# Designing a minibinder against dynactin subunit 6

The target was subunit 6 of dynactin, the complex that assists the dynein motor, from a Hypocreales fungus. The site comprised short strands and loops from Arg18 to Leu35, together with a loop from Val48 to Pro51.

Target sequence: MSSKRHSILPAIDRSGPRPPVHFSSTLTISDNAILQGTHSITMQTETVIHPRSRFESNYGSILIGRRCLVHERTHMGARPADPTAKPGGIVLADYVTIEAGSTIEAGGTEIGEGTIIQAGTIVGSGAKIGKVNNVLYKL

Starting 66-residue binder: MSLFQSRTPAAREARRYARRQRRRYIREHGRPPENYYLEPFEADDGTLYDIYFTNGRAFVLRQVPQ

Predicted starting complex, target first:
């Protein structure tokens, strides 16, 4: 396709832009996890990412904290159902579990330390769940 | 562990390729690659893989078409 010289060529993009990744050396990630989008995806120490989990950074960056469990068929950073949702990504704090089939919408969504999101749950854009909500309550 | 790493011929081919590229890089530069993304690897069956060298490891993930 391109005749450009190798030393100055960007990577050939056959599936669209690939997100910059920041993965801990102790990350366990399935080779069938799905990474999409253009904003960064960070996955921290001792986190486990199961097959067919999908990480979509089109709407903002994705930060997955330490010792998180992200189960199969989950969708992290999904397009907000609310068309008025503010831009932004998602943040999972440490020790968060996202059980199978759950969806975490983008839009500045934050899930606090130690939270377990039950199977098949949809967490709406901009939700502040758990310890993050505790910060808001202290106001 | 085998639960997180596919055993298909394509996946094994991609992991083998990543190991070869890591060895080549070390030979040429005297250090392991860090924050280094390869061009997508195409296995014999046409499956595409993204290969990331970061934080002292190789991560090999199957590319999903748009």

All structures and binding outcomes here are computational predictions, and none was measured. Each round applied edits to the binder that was the running best and was compared with it.

## The Arg18 end and the hydrophobic strip

Round 1 made L38S and P40E in the binder's first strand, and the pair was expected to help greatly. Leu38 had only grazed the target's Arg18, whereas Ser38 hydrogen-bonded to it, a plausible advantage for a small polar group beside a charged one. Glu40 made less contact with that arginine than Pro40 had. The pose shifted, with the binder's Tyr36 settling on the target's Pro20 as Tyr37 left the interface. Both edits were kept.

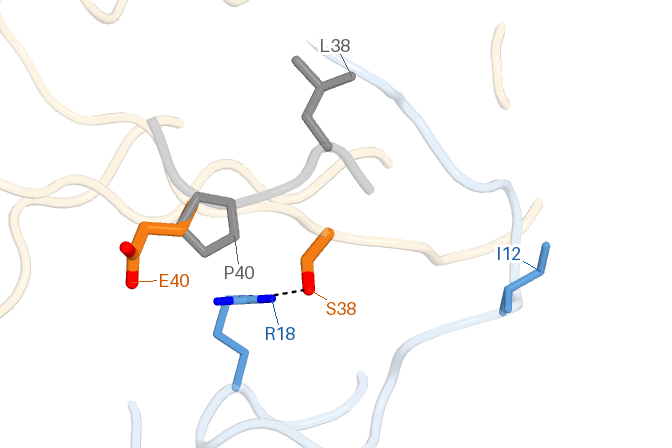
L38S and P40E near the target's Ile12 and Arg18, with old side chains gray, new ones orange and target residues blue. In every panel, a dashed line is a polar contact in that particular model; the text counts only contacts that most of the models share.

In round 2, D50N and L61I were together expected to help. On the second strand, Asn50 still lay against the target's Arg18 but gave up the aspartate's salt bridge. On the third, Ile61 traded the target's Ala33 for Ile29 while still touching Leu35, perhaps a snugger hydrophobic fit. The binder's Ser6 also gained a hydrogen bond to the target's Asn32. Both edits went forward.

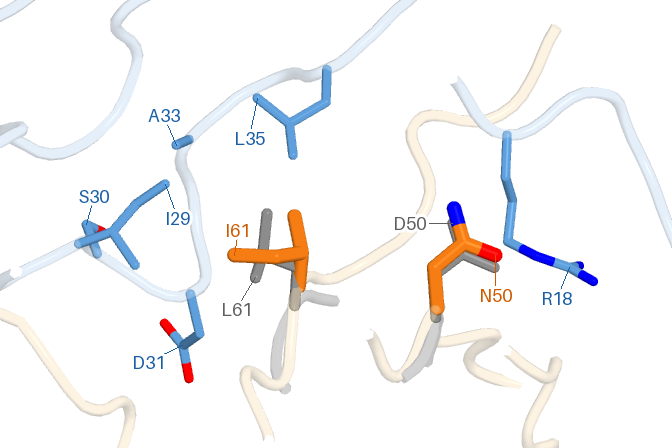
L61I and D50N with the target's Arg18, Ile29, Ala33 and Leu35.

Round 3 brought the loop edits N35D and N55G, also expected to help. Binder position 35 had no lasting contact either way. Asn55 had hydrogen-bonded to the backbone of the target's Phe23, while Gly55 merely brushed Phe23 and Ser25. The contacts do not explain the gain, though glycine may have eased the turn. This design became the running best.

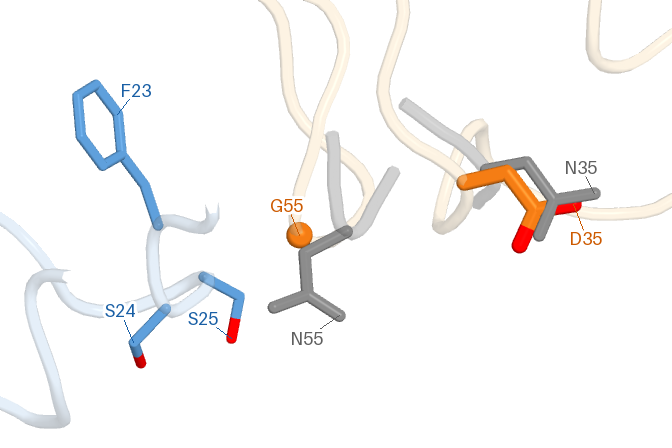
N55G and N35D with the target's Phe23, Ser24 and Ser25.

## The helix, the strands and the loop facing Pro20

The helix edits R20Q and R24D, in round 4, were expected to make little difference. Neither binder position held a contact before or after, which may be why the drop in positive charge was tolerated. The running best stood.

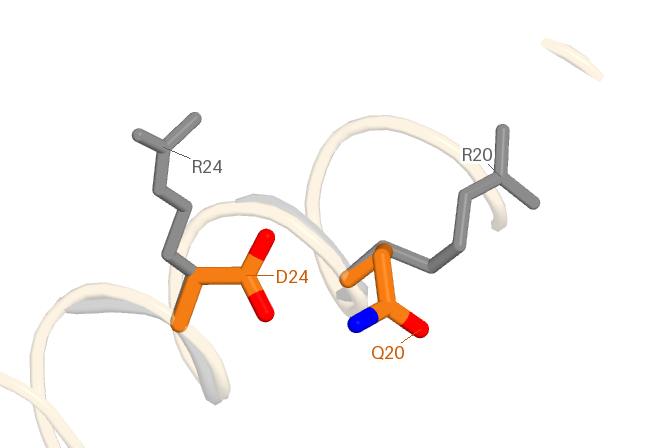
R20Q and R24D, with the old binder laid onto the new pose and no target residue close enough to draw.

Round 5 tried E39D and V60A, which were expected to hurt badly. The binder's Glu39 had lightly touched the target's Arg18, and Val60 its Asp31. The binder now docked differently, with Asp39 out of contact and Ala60 against the target's Val123. Shortening these strand residues may have undermined the original arrangement, and the edits were dropped.

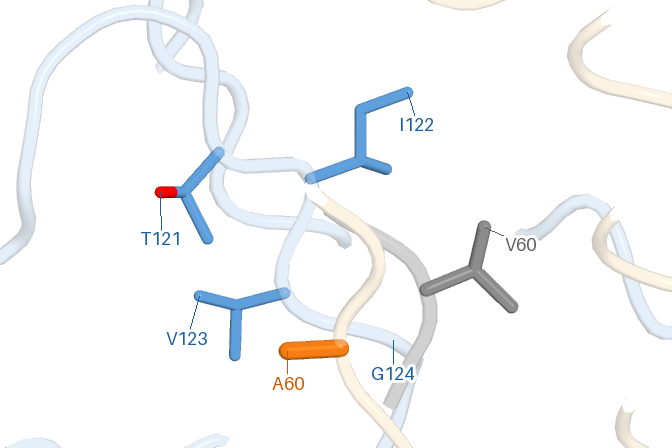
V60A by the target's Thr121 to Gly124, with the old binder laid onto the new pose.

R24P with Y36F, in round 6, was expected to hurt severely and was discarded. The binder's Tyr36 had rested on the target's Pro20 and Val21 and hydrogen-bonded to the Pro19 backbone. Phe36 kept the packing and added His22, but had no hydroxyl for that bond. Pro24 touched nothing, yet proline can disrupt a helix, and the salt bridge from that helix's Arg15 to the target's Asp31 disappeared, as did the Ser6 bond to Asn32. Either edit could have been responsible.

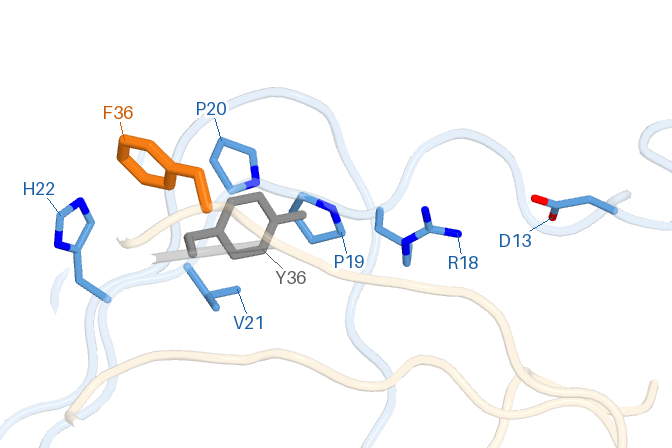
Y36F among the target's Pro19, Pro20, Val21 and His22.

For round 7 the edits were Y36L and R57S, and they were expected to hurt. Leu36 lost the Pro19 bond and lay on the target's Ile12, Pro20 and His22. Arg57, on the third strand, had reached the backbone of the target's Ser25 and Leu27, but the short serine made no steady contact. In the shifted pose, the binder's Thr54 gained bonds to the target's backbone, which apparently did not offset these losses or those of the Arg15 bridge and the Ser6 bond to Asn32. Neither edit was kept.

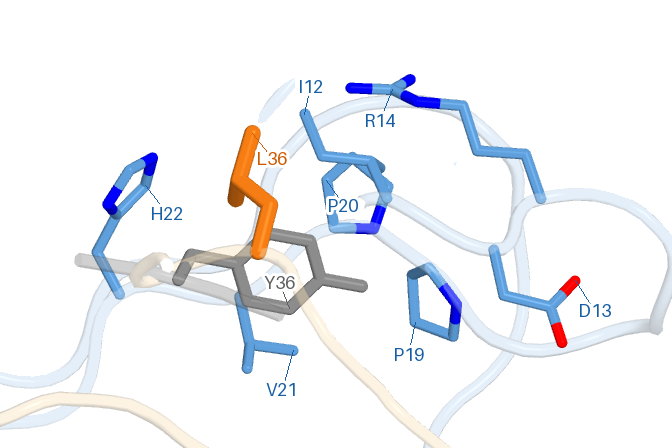
Y36L with the target's Ile12, Pro19, Pro20, Val21 and His22.

Round 8 introduced P32N and P33G, a pair expected to hurt. These binder loop positions stayed clear of the target, and the only contact lost was the Ser6 bond to the target's Asn32. Removing the prolines may have loosened the loop leading to Tyr36. They were left in place.

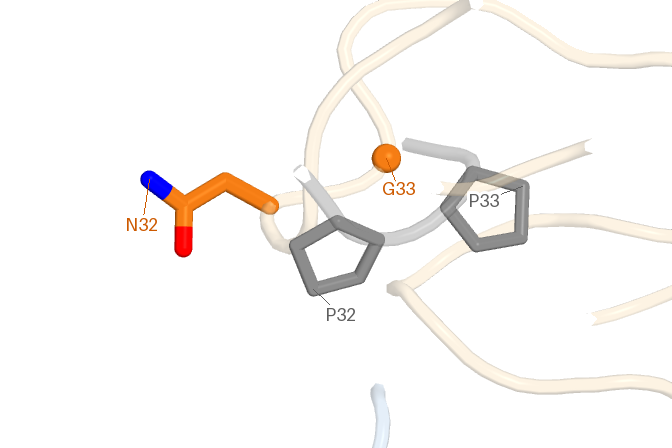
P32N and P33G, with the old binder laid onto the new pose and no target residue within drawing range.

In round 9, Q21Y in the helix and Y37L in the first strand were expected to hurt greatly. No reliable complex emerged, and the pair was set aside. Neither original residue had steadily touched the target, so contacts offer no explanation, though the binder's own fold may have suffered.

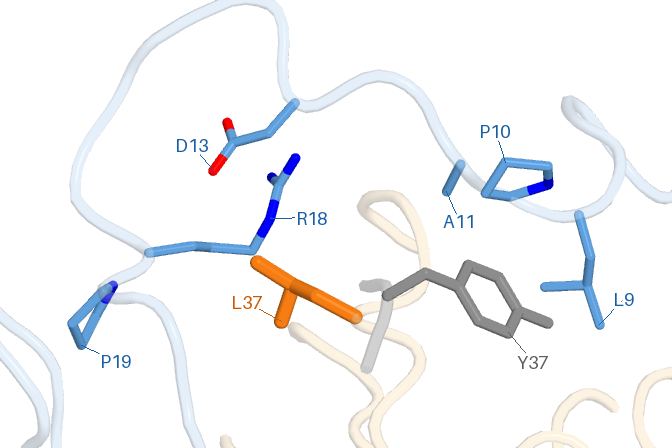
Y37L near the target's Leu9 to Ala11, Asp13, Arg18 and Pro19, with the variant laid onto the earlier pose.

## The third strand and the region around Asp31

Round 10 paired Q21Y with F59T and was expected to hurt. The binder's Tyr21 made no contact. Phe59 had spanned the target's Phe23, Leu27 and Ile29, whereas the smaller, more polar threonine reached only Phe23, probably leaving hydrophobic surface uncovered. The binder's Tyr36 and Arg57 also lost some of their hold. The running best was unchanged.

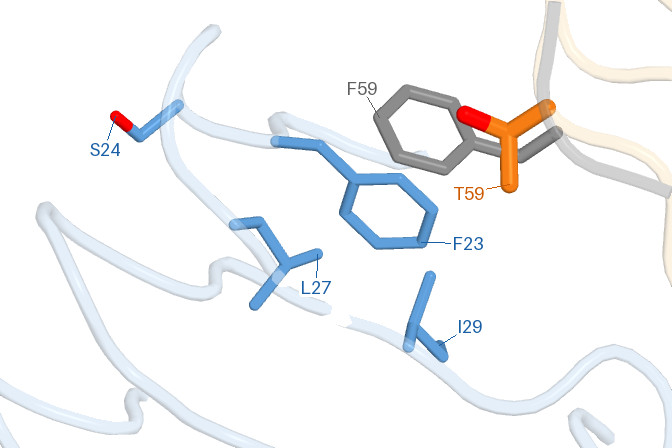
F59T with the target's Phe23, Ser24, Leu27 and Ile29.

R15A and F59L, tested in round 11, were expected to hurt heavily and were not retained. The model could not place this binder with confidence. Alanine could not reproduce the salt bridge to the target's Asp31, and leucine offered less surface than the ring, but their shares of the damage cannot be separated.

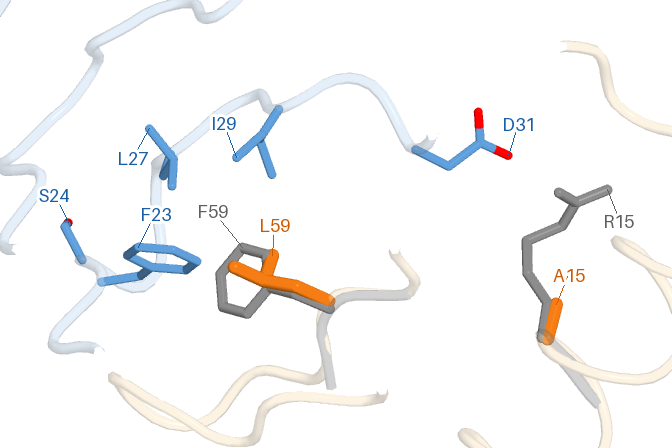
F59L and R15A with the target's Phe23, Leu27, Ile29 and Asp31, the variant laid onto the earlier pose.

Round 12 made F59M and I61T, again expected to hurt a great deal. Met59 kept the target's Phe23 and Leu27, and Thr61 touched Leu35, but both let go of Ile29, which had been covered by the original side chains. The pose shifted, and the binder's Tyr36 moved from the target's Pro19 and Val21 to His22. Exposing Ile29 was a likely cost, and both edits were abandoned.

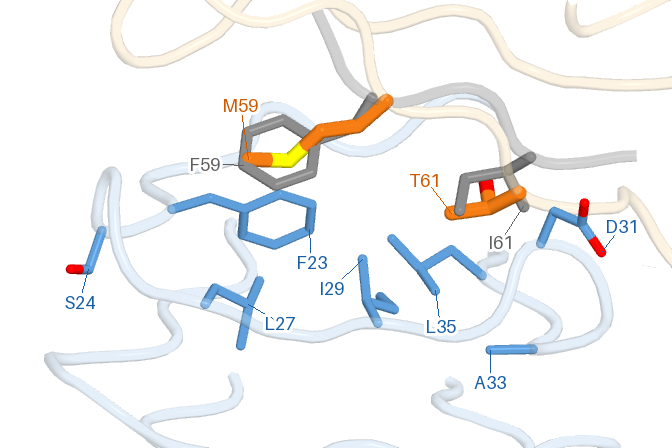
F59M and I61T with the target's Phe23, Leu27, Ile29 and Leu35.

With T54L and R62Q, round 13 was expected to hurt sharply, and the running best stayed. No trustworthy pose was found. The binder's Thr54 had sat against the target's Phe23, where leucine may have been too bulky. Arg62 had bonded to the target's Asp31 backbone to backbone, which glutamine could also do in principle, so the cause remained unclear.

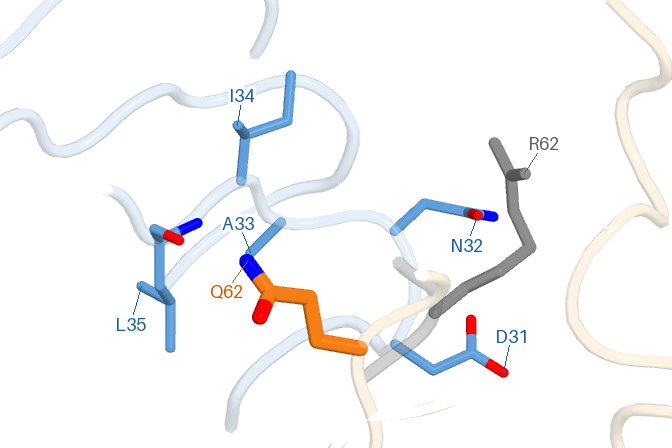
R62Q beside the target's Asp31 to Leu35, with the variant laid onto the earlier pose.

Round 14 combined R15K and G55M, which were expected to hurt strongly. Lys15 kept the positive charge but formed no bridge to the target's Asp31, perhaps for want of arginine's reach and forked end. Met55 lost glycine's light contacts and may have strained the turn. As the pose shifted, the binder's Asp35 found the target's His22, while Tyr36 lost Pro19 and Val21. The edits went no further.

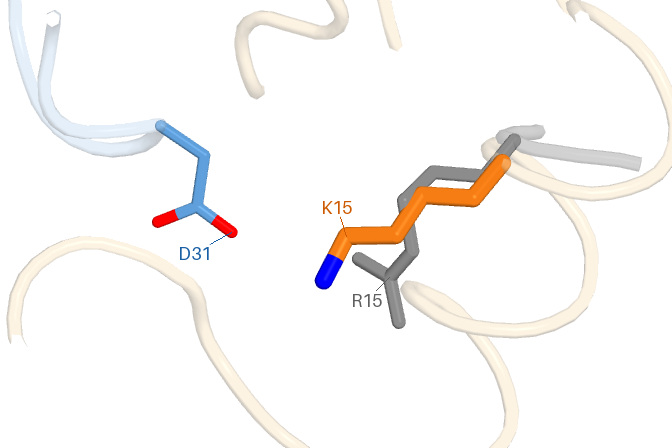
R15K beside the target's Asp31.

Q5D and V60E, in round 15, were expected to hurt a lot. The binder's Gln5 and Val60 had both skimmed the target's Asp31, so acids here may have been repelled. The binder adopted another pose, with Asp5 out of contact and Glu60 bridging to the target's Arg18. It did not replace the running best.

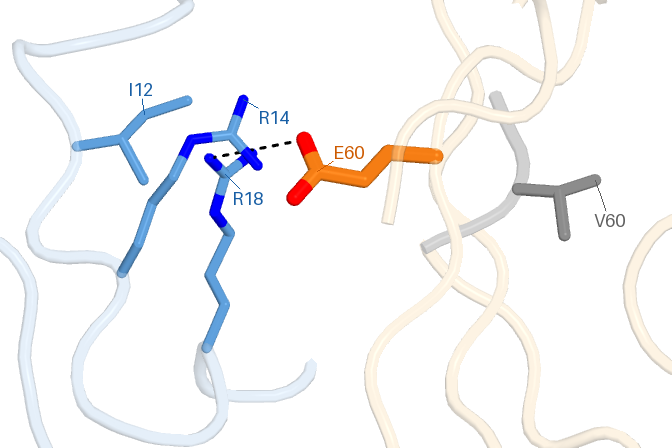
V60E with the target's Ile12, Arg14 and Arg18, the old binder laid onto the new pose.

## The first strand and its preceding loop

Round 16 made Y36W and F41Y, which were expected neither to help nor to hurt appreciably. Trp36 gave up the tyrosine's contacts with the target's Pro19 to Val21, and position 41 remained out of contact. The pose shifted, bringing the binder's Ile61 against the target's Asp31 and breaking the Ser6 bond to Asn32. This suggested that Tyr36's contacts were not indispensable, but the edits were not adopted.

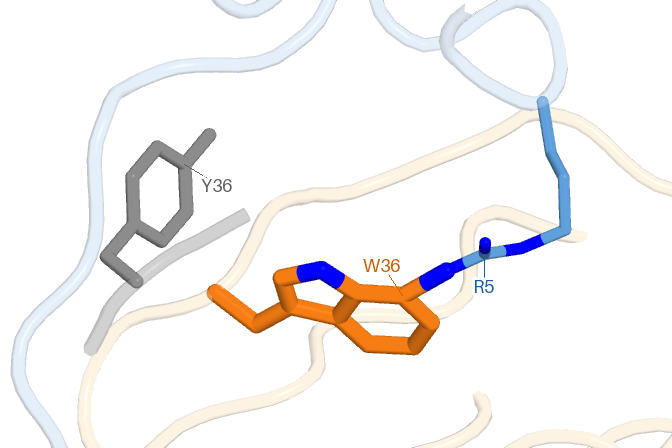
Y36W with the target's Arg5, the old binder laid onto the new pose.

## What the target wants

The best design came from round 3 and carried N35D, L38S, P40E, D50N, N55G and L61I. It was predicted to bind far better than the start, with a confidently modelled interface.

Final sequence: MSLFQSRTPAAREARRYARRQRRRYIREHGRPPEDYYSEEFEADDGTLYNIYFTGGRAFVIRQVPQ

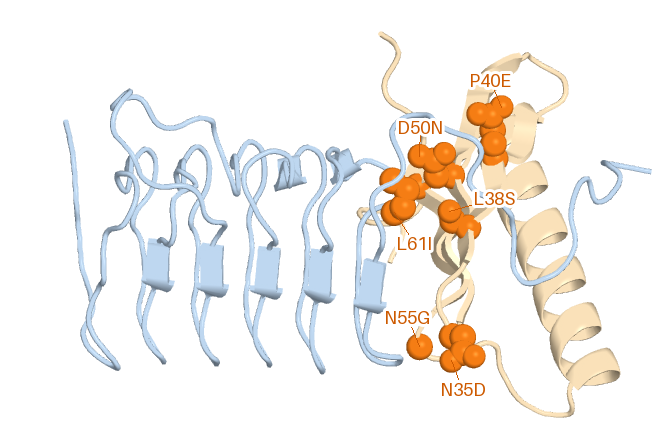
The final complex, with the target pale blue, the binder pale orange and side chains changed from the start as orange spheres.

Because the edits came in pairs, lessons about single positions are inferences. The predictions favor hydrophobic cover for the target's Phe23, Leu27 and Ile29, supplied by the binder's aromatic Phe59 and branched Ile61, with Thr54 alongside. They favor surrounding the target's Asp31 with the binder's Arg15, Ser6 and the backbones of Phe4 and Arg62, and using the long Arg57 to reach the target's Ser25 and Leu27 backbone. The binder's Phe4, packed around the target's Val48 to His50, and Tyr52, on Arg18, Val21 and Leu35, were never varied.

Near the target's Arg18, the neutral polar Ser38 and Asn50 sufficed in the models. Tyrosine suited binder position 36, although a tryptophan variant fared similarly, and glycine suited position 55. The predictions argue against shrinking binder residues 57 or 59, replacing Arg15, placing acids beside the target's Asp31, putting proline in the helix, or removing the binder's Pro32 and Pro33.